Recognition of a TetR family transcriptional regulator by a helical minibinder

This site on a TetR family transcriptional regulator from Rhodococcus sets aliphatic and aromatic side chains among charged groups and exposed loop backbone. A binder must cover the nonpolar surface without depriving polar groups of both water and partners. Ours has 63 residues in three helices. All structures and outcomes here are model predictions, and experiments might show otherwise.

Target sequence: MVERIVDAGRTVLLERGYDGASTNRIAEKAHISPGSLYQYFPNKDAIVAEVVDRWTSELHTRISRVFTTALESPAEDLSVRGTLLELLDALGENPRLLRVLIEELPKNSDSRLSDFEKRIDALLGMWLRFHLTDRGGRPVDAIAWMLVRTVENVAVSYVLEQPDIAREQVADELTAMVTAYLREMTSLS

Starting binder: MPYSYIVLLLARIFAKNTGNFESNKELLKKVHDLLEEVEESGDDEAFDKAEEEIEKLFKKAAS

Structure prediction before any mutation:
Amino acid sequence: MVERIVDAGRTVLLERGYDGASTNRIAEKAHISPGSLYQYFPNKDAIVAEVVDRWTSELHTRISRVFTTALESPAEDLSVRGTLLELLDALGENPRLLRVLIEELPKNSDSRLSDFEKRIDALLGMWLRFHLTDRGGRPVDAIAWMLVRTVENVAVSYVLEQPDIAREQVADELTAMVTAYLREMTSLS
Amino acid sequence: MPYSYIVLLLARIFAKNTGNFESNKELLKKVHDLLEEVEESGDDEAFDKAEEEIEKLFKKAAS
Repeated sequence: MVERIVDAGRTVLLERGYDGASTNRIAEKAHISPGSLYQYFPNKDAIVAEVVDRWTSELHTRISRVFTTALESPAEDLSVRGTLLELLDALGENPRLLRVLIEELPKNSDSRLSDFEKRIDALLGMWLRFHLTDRGGRPVDAIAWMLVRTVENVAVSYVLEQPDIAREQVADELTAMVTAYLREMTSLS
Repeated sequence: MPYSYIVLLLARIFAKNTGNFESNKELLKKVHDLLEEVEESGDDEAFDKAEEEIEKLFKKAAS
């Protein structure tokens, strides 16, 4: 039953967007009564959250496989470029769900997700601190935050705006930008 | 969003530019495996433990 409701919710969400999705429309698509739907989900936001959670889990699995394969590759350029291309391709398979996740879900999202993101940013800052001999007073926590947001926002904006730029060009130029910046940081030590 | 993979990608770019690629490659694999276990569980205690292990790995690699 949960599977039917979630599948119906995904279909309604893709056809009508977040604002057009209602529990009545989802119940109709699933061929059940609204009363039956409420036995499994309290509201449409719970259904939409499950649709998004399943989609992000699929993204995670896909990108994890490519990343581990890339780490084992002897060709460094192929591993970085390949990971970026897979990120763009994975996000681009469902730009509608990406828009729901980024722009349409209510801002009362789980604070635990926000805490996770902060902890992940901190890992990059820790990595930078341990590998820079002399930071020269550089604000490595701010740099880590900025670098993660740069990669994320370029990838999201590319998928949602669909500019007339080849995805290979975006991946190559983003890699070059980050590489040049990090190379400059290591040359100052 | 796959934040952990963005961070691991950035660390890989950095390792390439510092010249100690092979030891950092193995380190990044260990960090990836720890983060994957935490992301599957969603457990704060598991994440705290993984962060401590990752910090030890980074300290060892930096010495």

Substitutions are always in the binder, and each design is compared with the working design, the best so far.

1. S4G/E51K/F58Y has a predicted consequence for complex formation: a loss. Originally, binder Ser4 grazes target Ile120, Glu51 pairs with target Arg119, and Phe58 covers target Met126, Trp127 and Phe130. The variant cannot be placed reliably, so its contacts are unknown, although charge reversal beside arginine and a helix-weakening glycine are plausible liabilities.

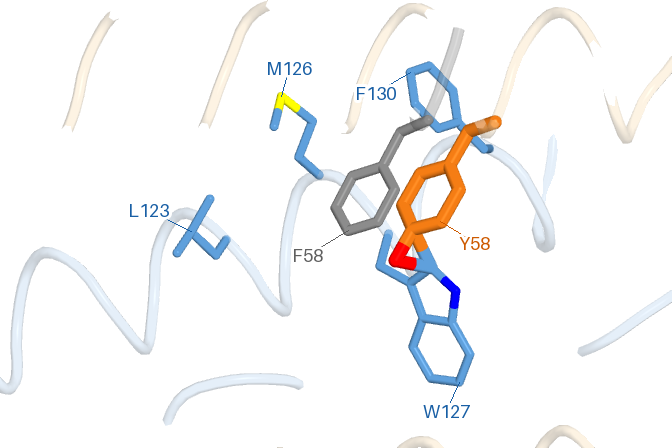
F58Y beside target Met126, Trp127 and Phe130, with the old side chain gray, the new one orange and target residues blue. Only one of the repeated predictions is pictured each time, with dashes for its possible hydrogen bonds; the text counts only contacts that most of the models share.

2. Following R12M, the complex shows improved predicted binding. In helix 1, Arg12 touches target Leu71 and Val80 and hydrogen-bonds to Ser79; methionine lies against target Phe67, Ser79 and Val80. An uncharged chain probably suits these largely nonpolar neighbors better. This becomes the working design.

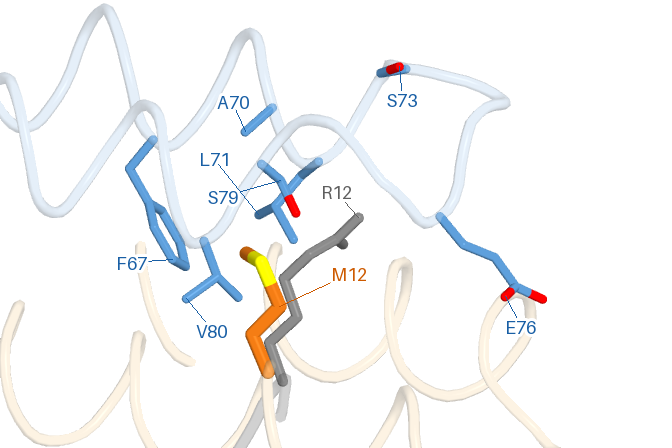
R12M among target Phe67, Leu71, Ser79 and Val80.

3. Variant L9E/A15G/E22A has lower predicted affinity. Binder Leu9 meets target Val80 and Thr83, whereas glutamate meets Phe67. Position 15 loses a light touch on target Trp127, and position 22 has no lasting contact either way. Burying a carboxylate is a likely cost, though glycine may also loosen helix 1.

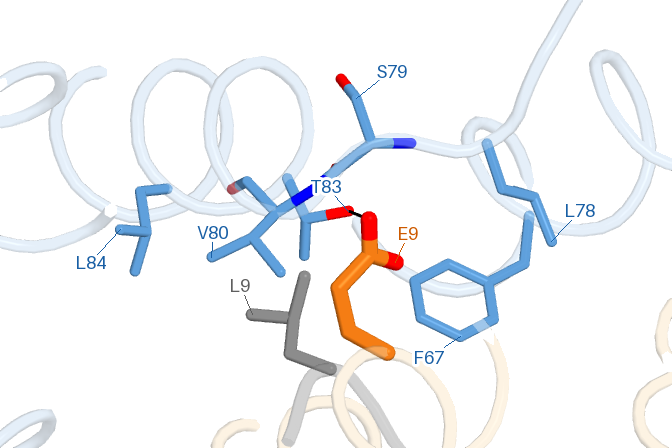
L9E near target Phe67, Val80 and Thr83.

4. In this model, L9A/E36F/E51H leaves binding about the same. Binder Ala9 only skims its neighbors, Phe36 makes fuller contact with target His60 and Ser64, and His51 rests on target Leu123 instead of pairing with Arg119. Position 9 may tolerate shrinkage better than charge, but compensation is possible.

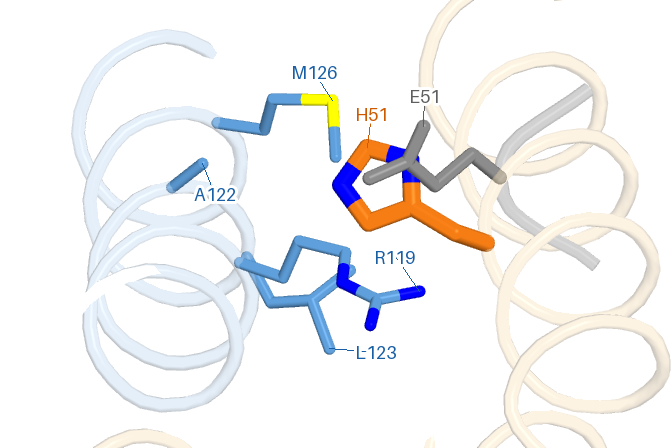
E51H near target Arg119 and Leu123.

5. N24Q renders the binder neither stronger nor weaker in predicted binding. In helix 2, Asn24 brushes target His131, and the longer amide also brushes Trp127. Such glancing contacts apparently contribute little.

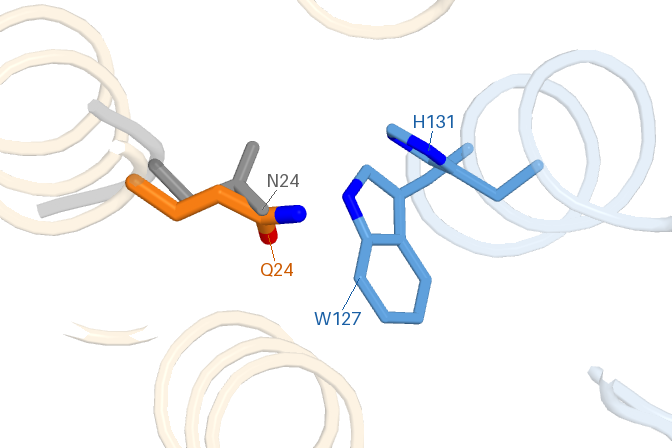
N24Q beside target Trp127 and His131.

6. The Y5A/F14M/F58Y variant is predicted to bind worse. Binder Tyr5 spans target His60, Ile63 and Phe67 and hydrogen-bonds to Ser64; alanine retains only Ile63. Binder Met14 keeps target Trp127 and Leu182 and adds Leu128, but loses His131, Leu132 and Thr186. Binder Tyr58 holds only target Phe130. Reduced aromatic coverage is a likely cause, though no single substitution can be blamed.

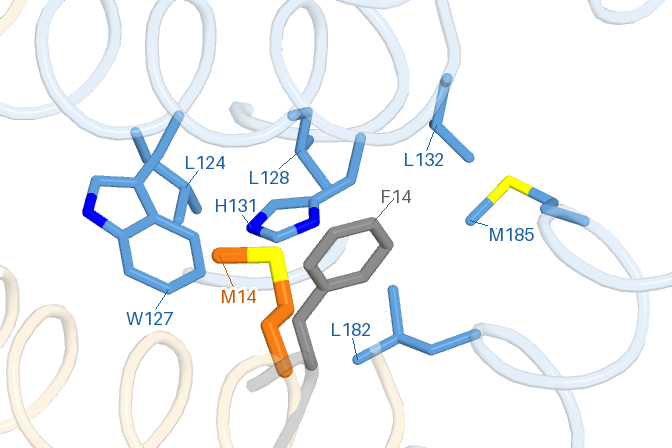
F14M among target Trp127, Leu128, His131 and Leu182.

7. L8I brings a predicted loss in complex formation. Both isomers contact target Phe67, so the contacts do not explain the result. Isoleucine branches closer to the backbone and may fit helix 1 less comfortably.

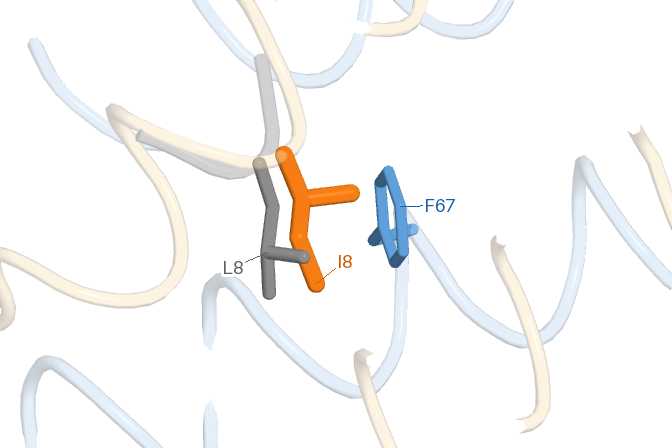
L8I against target Phe67.

8. Following V7L/A11M/D44I, the complex shows greatly improved predicted binding. Binder Leu7 keeps valine's contacts with target Ile120 and Leu124 and also reaches Leu123, while Met11 offers target Trp127 a longer chain than alanine does. In helix 3, Ile44 still touches target Arg119 but forfeits the salt bridge. Better filling of the nonpolar surface is a reasonable inference, with the credit undivided. All three enter the working design.

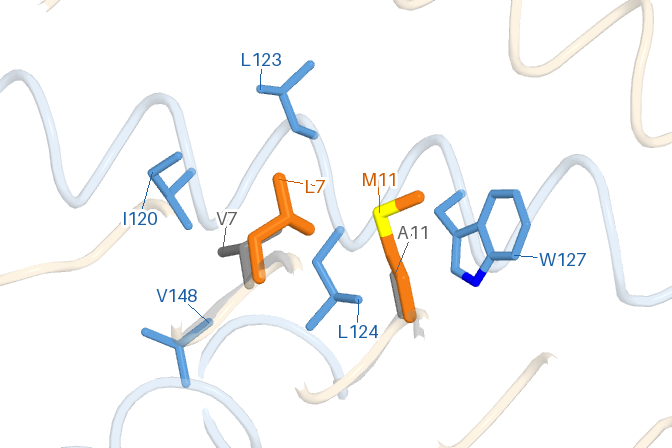
V7L/A11M against target Ile120, Leu123, Leu124 and Trp127.

9. Variant I6Y/K59L/A61S has much lower predicted affinity. Binder Tyr6 retains target Val148, Val151 and Glu152 and adds Leu87, while binder Met1 and Pro2 lose target Leu91 and Leu87, respectively. Binder Leu59 keeps target Phe130, and Ser61 gains a hydrogen bond to target His131. The bulky ring may crowd the binder's N-terminus aside.

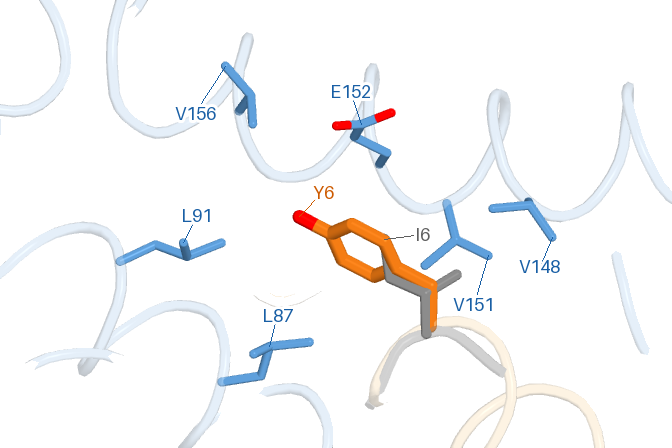
I6Y among target Leu87, Val148, Val151 and Glu152.

10. In this model, F21K/L28I/E36Y appears to leave binding no better or worse. In helix 2, position 21 trades target Glu76 for a faint touch on Ala75, position 28 keeps target Leu71, and Tyr36 settles against target His60 and Ser64. As in design 4, a ring at position 36 comes with no net benefit.

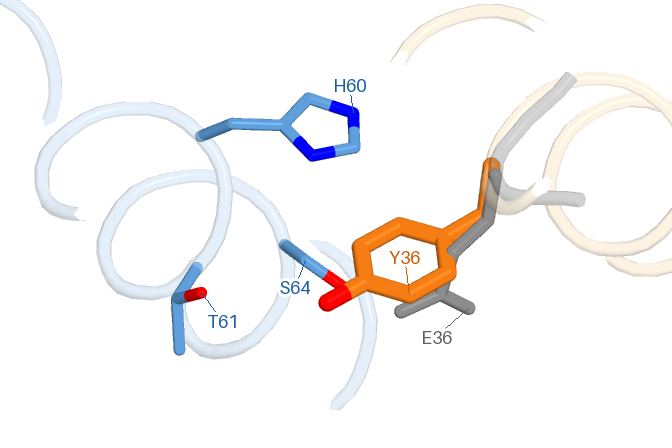
E36Y beside target His60 and Ser64.

11. L8A/E39Q/F58Y renders predicted binding much weaker. Each position keeps its target partners: Phe67 for Ala8, His60 for Gln39, and Met126, Trp127 and Phe130 for Tyr58. These contacts leave the large drop unexplained, although alanine covers less surface and tyrosine brings a hydroxyl to a nonpolar patch.

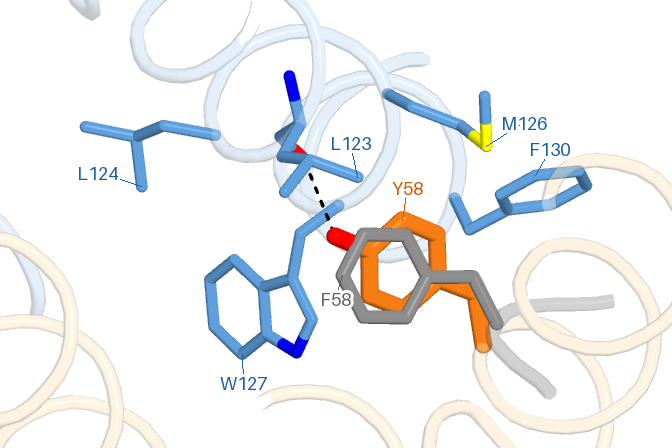
F58Y against target Met126, Trp127 and Phe130.

12. The K16Q/F47L/A61Y variant is predicted to bind better. Binder Lys16 forms a salt bridge with target Asp77; glutamine instead hydrogen-bonds to the loop backbone at Glu76 and Leu78. Binder Met12, Phe21 and Lys25 also gain target Leu78. Binder Leu47 keeps target Phe116 and Arg119 but loses Leu123, and Tyr61 makes no persistent contact. Closer engagement of the loop may explain the gain, though the amide is not tested alone. The working design takes all three.

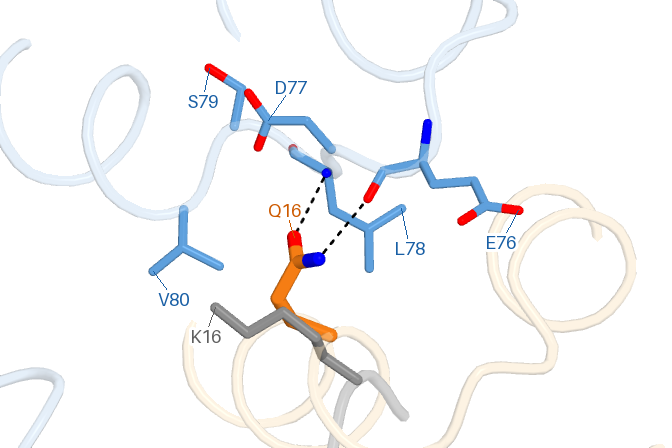
K16Q at the target loop containing Glu76, Asp77 and Leu78.

13. M1A/L7A/K25H brings a large predicted loss in complex formation. Binder Ala1 gives up target Leu91 and Glu152, and Ala7 merely grazes target Ile120 and Leu124. Binder His25 still hydrogen-bonds to target backbone, at Leu71 and Ser73 rather than Ser73 and Ala75, but loses Leu78. The two truncations probably leave nonpolar surface poorly covered.

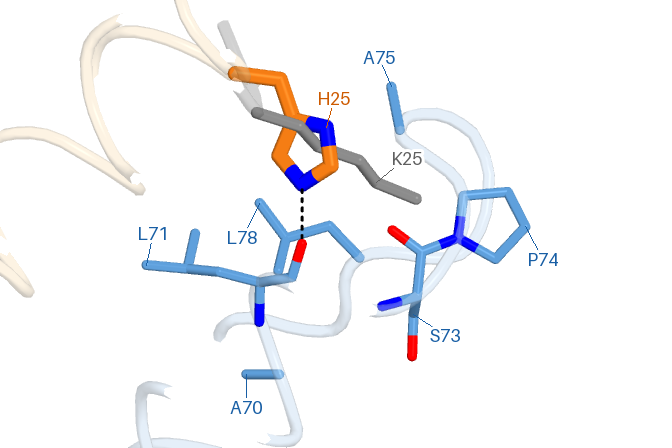
K25H near target Leu71, Ser73, Ala75 and Leu78.

14. Following Y3S/L10I/Q16E, the complex shows impaired predicted binding. Binder Tyr3 contacts target Leu113, Phe116 and Ile120 and hydrogen-bonds to Glu117 and Glu152; serine keeps only Ile120. Binder Ile10 loses target Val148 and Val178. Binder Glu16, whose carboxylate cannot donate hydrogen bonds, leaves the loop backbone for target Val80. Any of these could contribute.

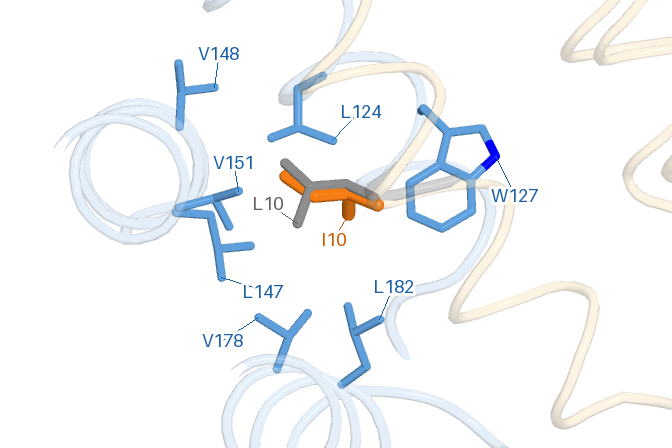
L10I among target Leu124, Leu147, Val148, Val151 and Val178.

15. Variant F58M has lower predicted affinity. Methionine touches the same target residues, Met126, Trp127 and Phe130, so the difference may lie in shape. Since every design with tyrosine here also fares worse, a flat ring without a hydroxyl seems best suited.

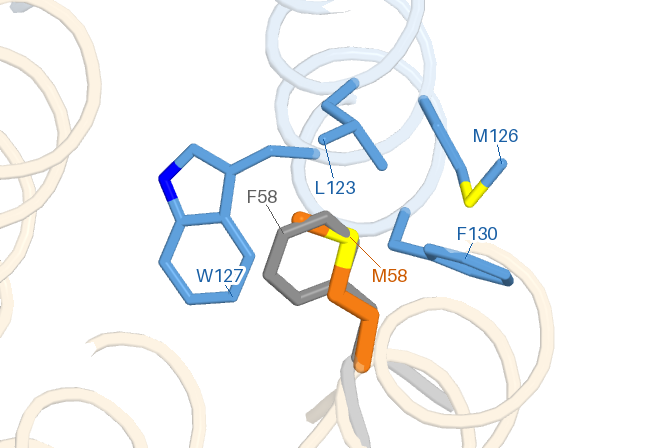
F58M against target Met126, Trp127 and Phe130.

16. In this model, I13L/H32D/E55A leaves the binder worse at binding. Binder Leu13 keeps target Val80 and Val178 but exchanges Thr175 and Thr179 for Leu182. Binder Asp32 stays beside target Phe67 without histidine's hydrogen bond to Ser64, while Ala55 retains target Met126. Altered fit or a carboxylate beside a ring could be responsible.

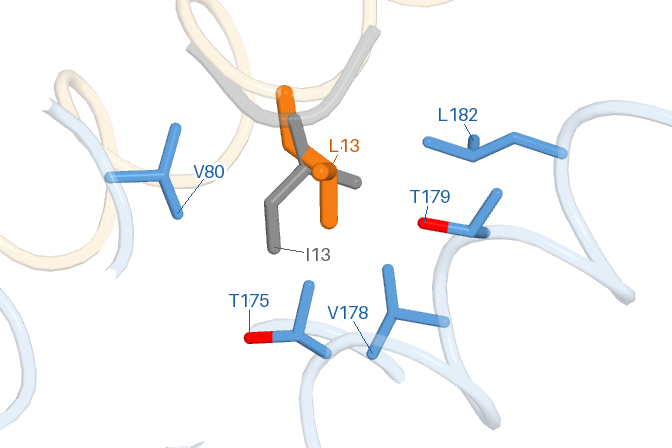
I13L among target Val80, Thr175, Val178, Thr179 and Leu182.

17. L7E/M12V/T18Y renders predicted binding far weaker. Binder Glu7 loses target Leu123 and Leu124 and approaches the like-charged Asp121. Binder Val12 no longer reaches target Val80, and Tyr18 leaves target Leu188 for His131, Leu132 and Thr186, hydrogen-bonding to the His131 backbone. Repulsion and lost hydrophobic contact probably outweigh that new bond.

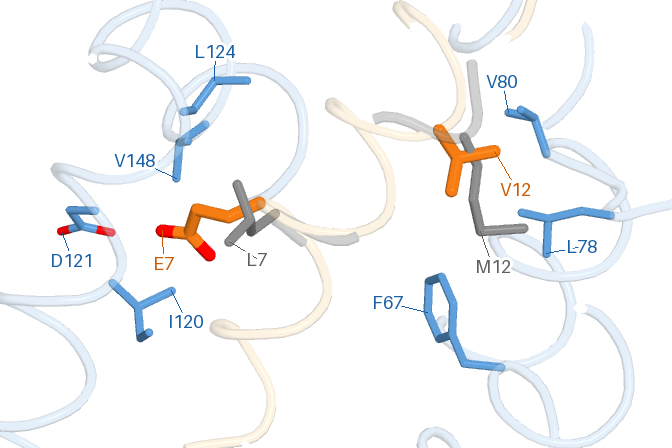
L7E/M12V with target Phe67, Val80, Ile120, Asp121 and Leu124.

The best overall is design 12, which carries V7L/A11M/R12M/K16Q/D44I/F47L/A61Y and is predicted to bind far better than the starting binder.

Final binder: MPYSYILLLLMMIFAQNTGNFESNKELLKKVHDLLEEVEESGDIEALDKAEEEIEKLFKKYAS

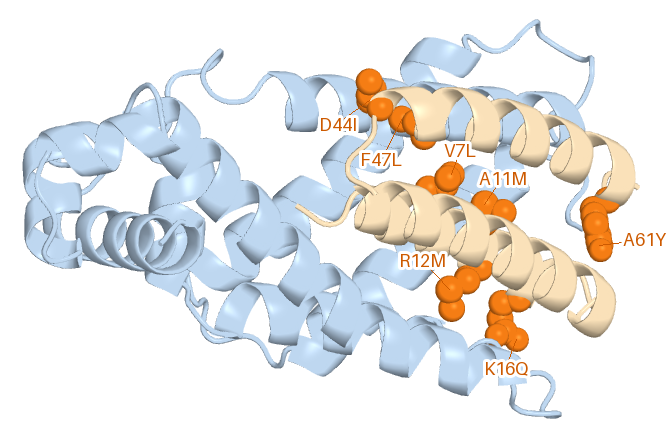
The final complex, with the target pale blue, the binder pale orange and side chains that differ from the start as orange spheres.

The predictions favor a binder whose first helix carries most of the interface through well-fitted hydrophobic side chains: Leu7 against target Ile120, Leu123 and Leu124, Leu8 and Met12 against target Phe67, and Met11 against target Trp127. Binder Met1, Ile6, Leu10 and Ile13 extend this surface, with rings at positions 3, 5 and 14. In helix 3, Phe58 suits the target's methionine and aromatic patch. Favored polar partners are binder Tyr3 for target Glu117 and Glu152, Tyr5 and His32 for target Ser64, and Gln16 for the target's loop backbone.

The predictions disfavor carboxylates at binder positions 7, 9 and 16, alanine at 5, 7 and 8, tyrosine at 6, and tyrosine or methionine at 58, while positions 24 and 36 appear permissive. Only the preferences at 8, 12 and 58, and the tolerance at 24, have support from single substitutions; the rest are inferred from combinations.